Fitting a helical minibinder to a Brassica B-box protein

The chemical problem at this site was to cover exposed hydrophobic side chains while also satisfying the acids, amides and hydroxyls around them. Burying the former is favorable, but a polar group stripped of water needs a new partner. The target was a B box-type domain-containing protein from Brassica, possibly just one domain of it, and the binder was a 76-residue miniprotein. Nothing here was measured; every structure and outcome was computed.

Target sequence: MAKICHRCTSTTAVIHCVTETQNFCLTCDYLRHCECDAAGHIRYQICDECMINPALLLCSDHMIDLCQSCYSRHYNCVASGHHIQIINRFPQQQQKL

Starting design: NKIERYAKRHYKFAMQDDKKGIKKLAKKMSLKELFKVRKMLGEYYVKAKLPGKKRSKLLFLVRMLRQMIINRMNQQ

Co-folded model of the target and the binder:
């Protein structure tokens, strides 16, 4: 089931903000996180398949963002030799543990 | 209108599998323009009920534009 953007309430969410515990569509994520108080928030892309888990892998031949579990079930990407990239999360690389 | 012209050009490139054309056109566009074009093409994807091959190519384009937008957002 697709999640709905918290801010506009009409568009499918593709980004989850961990800091605010809210789901955003691409546009609303940009608008929210350009604000100074939100610039350092931890966010991730939502898996295109399950619509639940953080997307960790991009298959650039299909342009699909997948969590590890969904990637494992889409064995055809691996068997077909598709280009797979590790997704770097929105500004999470700048955040210390 | 400028957004419609960009959307049509991206669509033509996508139907031709011209990924280089998509990338070159996107470089000429502001982030705001990319958001608008991606939204317009995504709405077309939902409404138009395209046949399978065209549907897959349009979905690829919409997702490719999404990735380019995300990459630009991360470069700040």
């Amino acid at each position: 089931m697709a999640k709905i953007c918290h801010r506009c309430t009409s568009t499918t969410a593709v980004i989850h903000c961990v800091t605010e515990t809210q789901n955003f569509c691409l546009t609303c994520d940009y608008l929210r996180h350009c604000e100074c108080d939100a610039a350092g928030h931890i966010r991730y892309q939502i898996c295109d398949e399950c619509m639940i888990n953080p997307a960790l892998l991009l298959c650039s031949d299909h342009m699909i963002d997948l969590c590890q579990s969904c990637y494992s079930r889409h064995y055809n990407c691996v068997a077909s030799g598709h280009h797979i990239q590790i997704i770097n999360r929105f500004p999470q690389q700048q955040q210390k543990l | 209108n400028k957004i419609e012209r960009y959307a049509k050009r991206h669509y033509k490139f996508a139907m031709q599998d011209d990924k280089k054309g998509i990338k070159k056109l996107a470089k000429k566009m502001s982030l705001k323009e990319l958001f608008k074009v991606r939204k317009m093409l995504g709405e077309y994807y939902v409404k138009a009920k395209l046949p399978g091959k065209k549907r897959s190519k349009l979905l690829f384009l919409v997702r490719m534009l999404r990735q380019m937008i995300i990459n630009r957002m991360n470069q700040q």

In the starting model, the binder's third helix lay against target L26, T27 and Y30. Its fourth helix ran from target H62 and M63, past D48, D65 and L26, to F90. Each round changed the working design, meaning the best one so far, and was judged against it.

1. The first round tried I69W/N74S in the fourth helix, where binder I69 rested on target L26 and binder N74 on target F90. If I had to sum up the prediction, it would be "far worse". The variant could not be placed reliably on the target. Tryptophan may have been too bulky beside L26, though the shortening at position 74 could also have contributed.

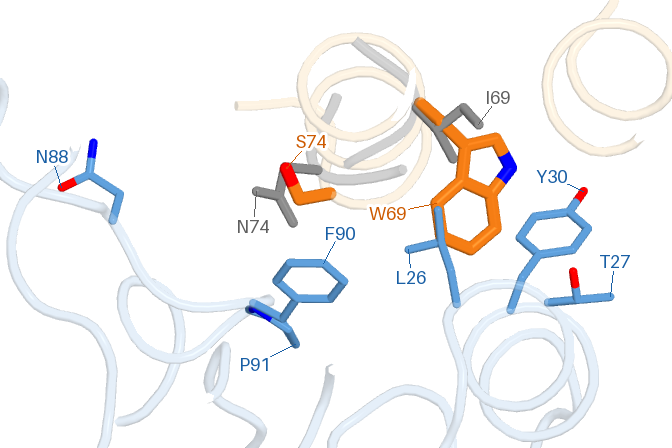
I69W/N74S laid onto the earlier pose near target L26, Y30 and F90, with old side chains gray, new ones orange and target residues blue. Only one of the repeated predictions is pictured each time, with dashes for its possible hydrogen bonds; the text counts only contacts that most of the models share.

2. M68F changed a fourth-helix methionine that had no steady contact with the target. In this binder, it was predicted to leave binding about the same, and it was not kept. The phenylalanine found no partner either, although a salt bridge appeared elsewhere, between binder K19 and target D61. Extra hydrophobic surface presumably offered little at a position that did not engage the target.

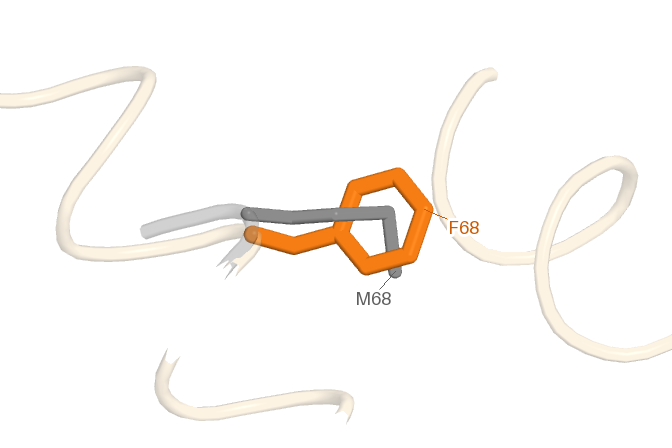
M68F, with no target residue close enough to be drawn.

3. F35H/I69V altered both contacting helices. Binder F35 spanned target L26, T27 and Y30, while I69 also touched L26. With this pair, the binder was predicted to rank far below the working design. No dependable binding arrangement emerged. Histidine is more polar than phenylalanine and valine is shorter than isoleucine, so either could have weakened the hydrophobic cover over L26.

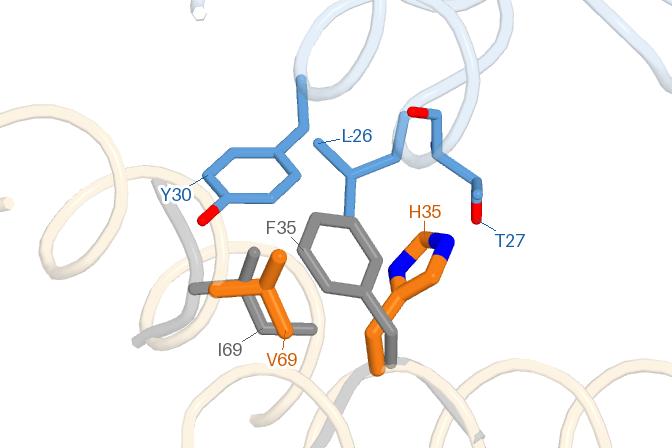
F35H/I69V laid onto the earlier pose beside target L26, T27 and Y30.

4. L31F/Q67P replaced a third-helix leucine lying against target Y30 and a fourth-helix glutamine hydrogen-bonded to target D65. Predicted binding was impaired, and the binder's placement became uncertain. I would suspect the proline, which lacks the backbone NH a helix needs and cannot donate glutamine's hydrogen bond, but the two changes were not separated.

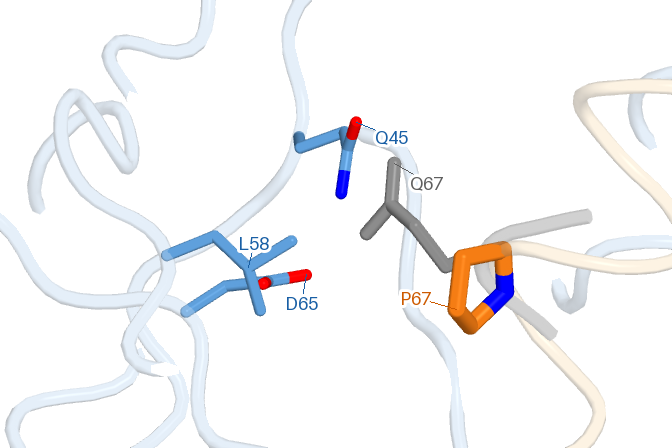
Q67P with target Q45, L58 and D65.

5. F60L changed the fourth-helix ring that sat against target H62 and M63. In a word, the prediction was "worse". The model no longer settled on a clear complex. Leucine is still hydrophobic, so the likely loss was the broad aromatic face, which suits both a histidine ring and a methionine sulfur.

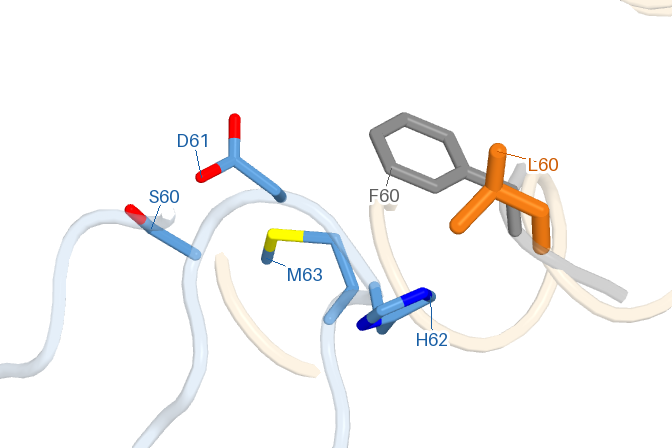
F60L beside target S60, D61, H62 and M63.

6. R66V/I69W changed two binder residues that touched target L26, with R66 also forming salt bridges to target D48 and D65. In this binder, the pair sharply reduced predicted binding. There was no trustworthy model of the contacts. Valine could not pair with the acids and tryptophan may have crowded L26, so there were two plausible causes.

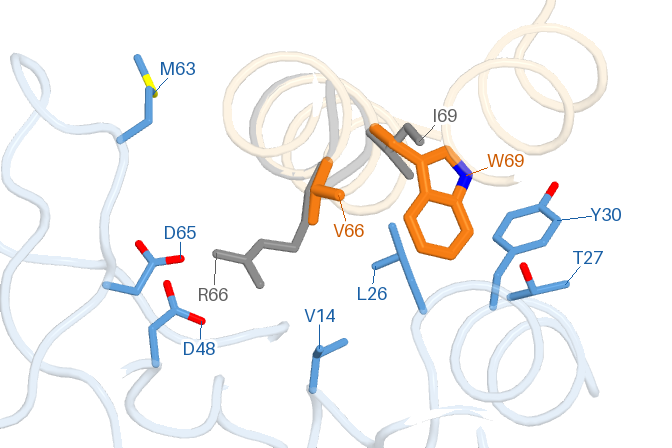
R66V/I69W laid onto the earlier pose near target V14, L26, D48 and D65.

7. R66I changed only that arginine, with its contact to target L26 and its salt bridges to D48 and D65. The variant's predicted binding fell far below that of the working design, and its position on the target was unresolved. Here the loss belonged to position 66 alone. Isoleucine might stand in for arginine's hydrocarbon stem, but it probably left the acids without a countercharge.

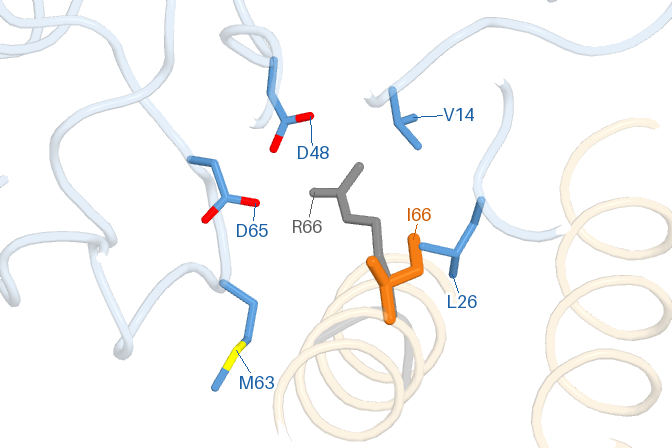
R66I laid onto the earlier pose among target V14, L26, M63, D48 and D65.

8. R66G/N74S removed the same arginine side chain from target L26, D48 and D65, and shortened the asparagine next to target F90. Binding was predicted to be impaired, again without a reliable complex. Loss of the positive charge fitted all three replacements of R66. With no contacts to inspect, I could not say why this drop was milder than the other two.

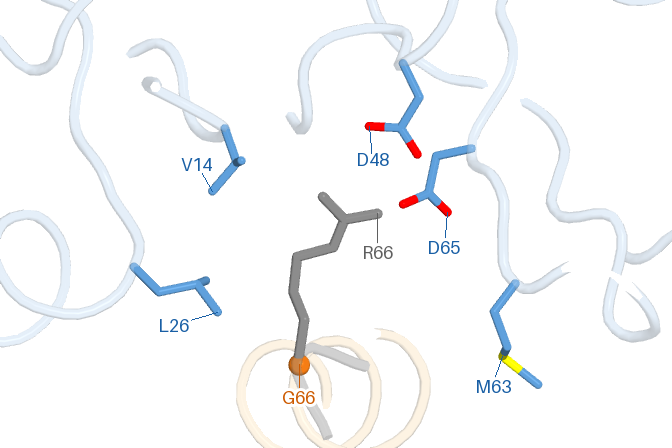
R66G near target V14, L26, D48 and D65.

9. L31R/I70V changed the binder leucine on target Y30 and the isoleucine that reached target L26, Q45 and F90. I would sum up the predicted result as "much worse". The binder found no convincing seat. A charge beside the tyrosine or a gap left by the smaller valine could each have been responsible.

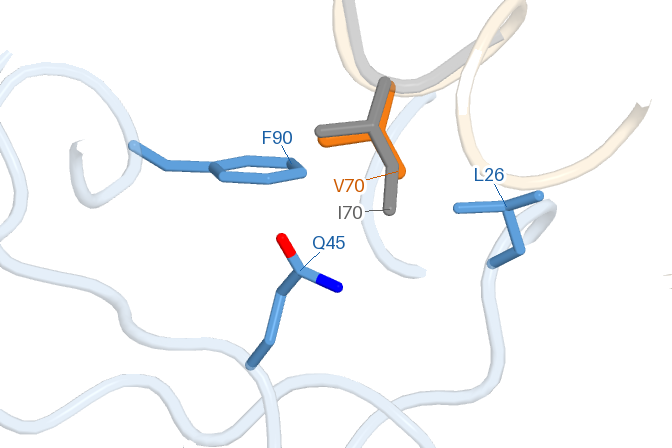
I70V laid onto the earlier pose with target L26, Q45 and F90.

10. N74R lengthened the residue near the end of the fourth helix that touched target F90. In this binder, it greatly boosted predicted binding, and the variant became the working design. Arginine kept the F90 contact and added hydrogen bonds to target Q45 and the backbone of N88. Its reach and multiple donors probably suited this loop, since backbone carbonyls in loops are often free to accept hydrogen bonds.

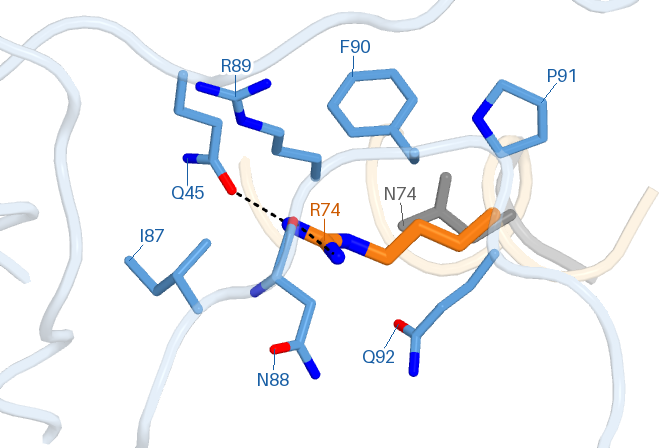
N74R with target Q45, N88, R89 and F90.

11. K19S/R74D replaced the new arginine, which engaged target Q45, N88 and F90, and a second-helix lysine that in the working design hydrogen-bonded to the backbone of target S60. The binder was predicted to rank far below the working design. S19 made no steady contact, D74 formed a salt bridge with target R89, and the binder shifted. Binder E43, R66 and I70 gained contacts with target S10, V14 and R89 respectively, while L31 left target Y30 and I70 left target Q45. The new salt bridge apparently could not make up for the lost hydrogen bonds, though K19S may have shared the blame.

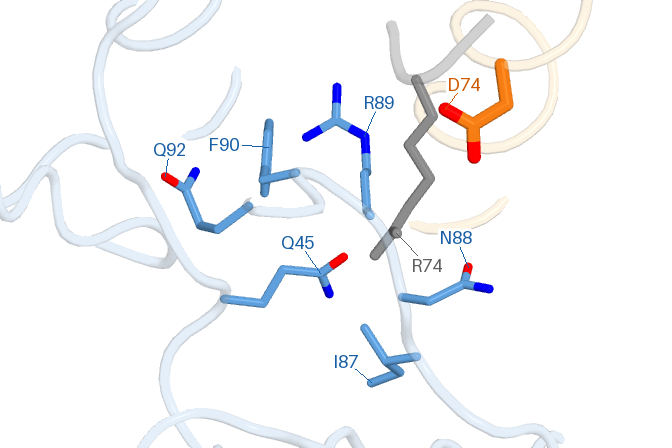
R74D with target Q45, N88, R89 and F90.

12. F60L/R63N changed the binder ring on target H62 and M63 and the arginine then lying along target D48 and M63. Predicted binding was severely impaired, leaving no reliable view of the interface. F60L had already been unfavorable in the starting design, and the short, neutral asparagine may have compounded it by uncovering M63 and withdrawing charge near D48.

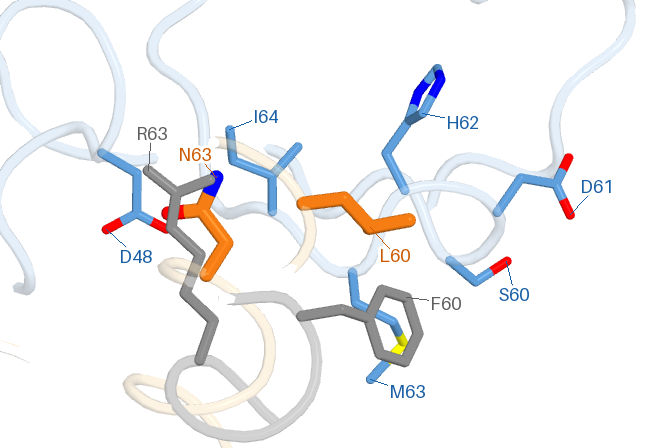
F60L/R63N near target D48, H62, M63 and I64.

13. L31M/R38Q changed two third-helix residues, the leucine against target Y30 and an arginine then touching target L26. My one-word summary of the prediction would be "better", and both changes were carried forward. M31 stayed on Y30, Q38 only grazed L26, and binder R66 gained contact with target V14. These small differences did not clearly explain the gain or show which change produced it.

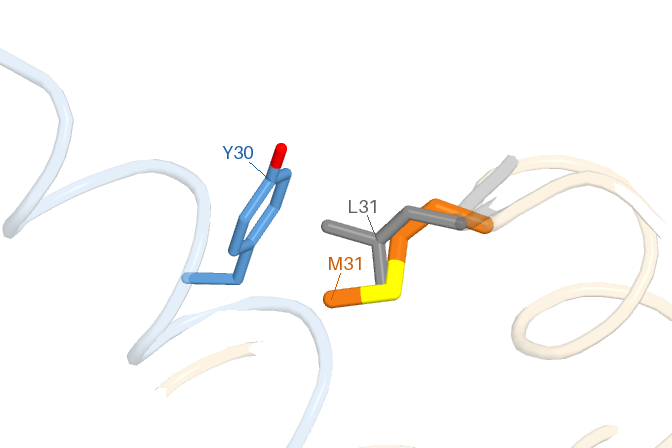
L31M beside target Y30.

14. K39H/G42S changed two third-helix positions that had no steady target contact. In this binder, the pair raised predicted binding, and it joined the working design. H39 settled against target C8 and T27, and S42 met target T11, with a hydrogen bond involving the backbone. Binder E43 now hydrogen-bonded to target S10, and F35 gained a backbone hydrogen bond with target T27. Meanwhile, binder M31 and M73 lost target Y30, and I70 lost target Q45. Compact polar side chains plausibly suited this hydroxyl-rich patch, and serine may have steadied the helix relative to glycine, but neither change was tested alone.

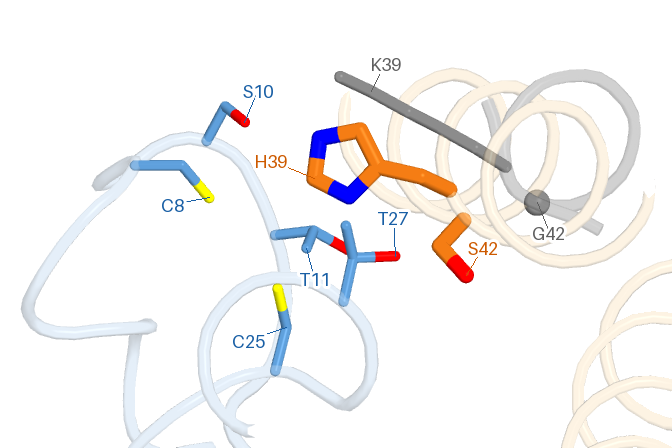
K39H/G42S with target C8, S10, T11, C25 and T27.

15. H39K/R74N restored two starting residues. Binder H39 had been touching target C8 and T27, while R74 hydrogen-bonded to the backbone of target N88 and R89 and leaned on P91. The predicted rank fell below the working design. K39 still reached target C8, T11 and C25, but N74 only brushed N88 and P91. Binder I70 and M73 both lost target F90, although M73 regained Y30. Given round 10, losing the arginine's hold on the loop was the likelier cause, with the histidine's share unresolved.

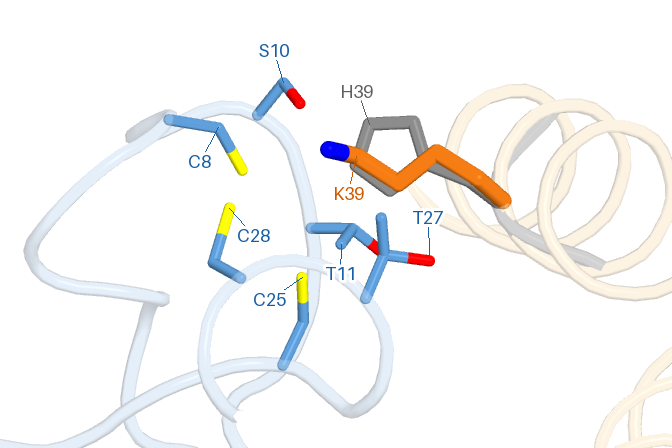
H39K near target C8, T11, C25 and T27.

16. E43K reversed the charge of the third-helix glutamate that touched and hydrogen-bonded to target S10. Predicted binding was essentially preserved, and the change was not adopted. Lysine stayed against S10 without the hydrogen bond, suggesting that neither that bond nor the sign of the charge mattered much.

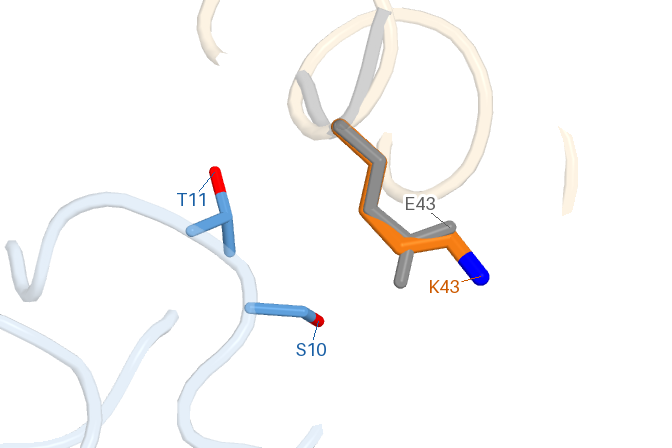
E43K beside target S10 and T11.

17. E43K/V46M combined that reversal at target S10 with a change to the third-helix valine resting on target T11. In a word, the prediction was "neutral", so the working design stood. K43 still touched S10, M46 touched T11, and binder R74 regained a hydrogen bond to target Q45. The longer methionine reached no new partner, which probably explained why it added little.

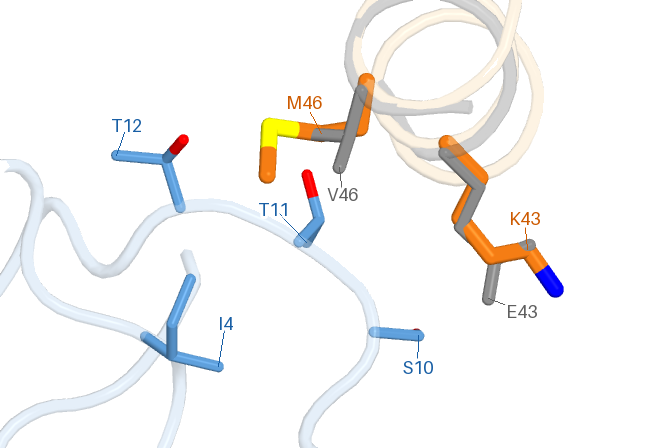
E43K/V46M near target I4, S10, T11 and T12.

The best design overall came from round 14 and carried L31M/R38Q/K39H/G42S/N74R. It was predicted to bind far better than the start, with a confidently modelled interface.

Final design: NKIERYAKRHYKFAMQDDKKGIKKLAKKMSMKELFKVQHMLSEYYVKAKLPGKKRSKLLFLVRMLRQMIINRMRQQ

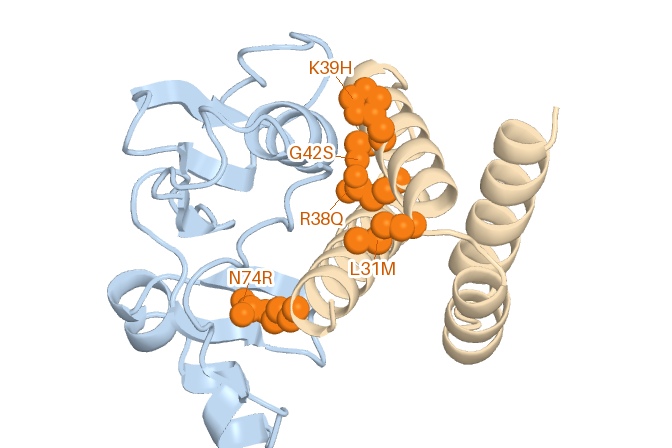
The final complex, with the target pale blue, the binder pale orange and side chains that differ from the start as orange spheres.

For this target, the predictions favored a hydrophobic center held between long, positively charged side chains. Binder R66 paired with target D48 and D65, supported by R63 at D48, while R74 donated hydrogen bonds to the backbone of target N88 and R89. An aromatic residue was preferred over leucine at binder position 60, against target H62 and M63. Binder F35, I69 and I70 covered target L26, and I70 and M73 covered F90, although changes at 35, 69 and 70 were tested only in pairs. Along the third helix, the compact polar pair H39 and S42 suited target C8, T11 and T27, while positions 43, 46 and 68 tolerated the substitutions tried.

The predictions argued most directly against an uncharged residue at 66, leucine at 60 and a short side chain at 74. On the weaker evidence of paired changes, they also discouraged proline within the fourth helix, a charge at 31, and making the residues over target L26 bulkier, smaller or more polar at 35, 69 or 70.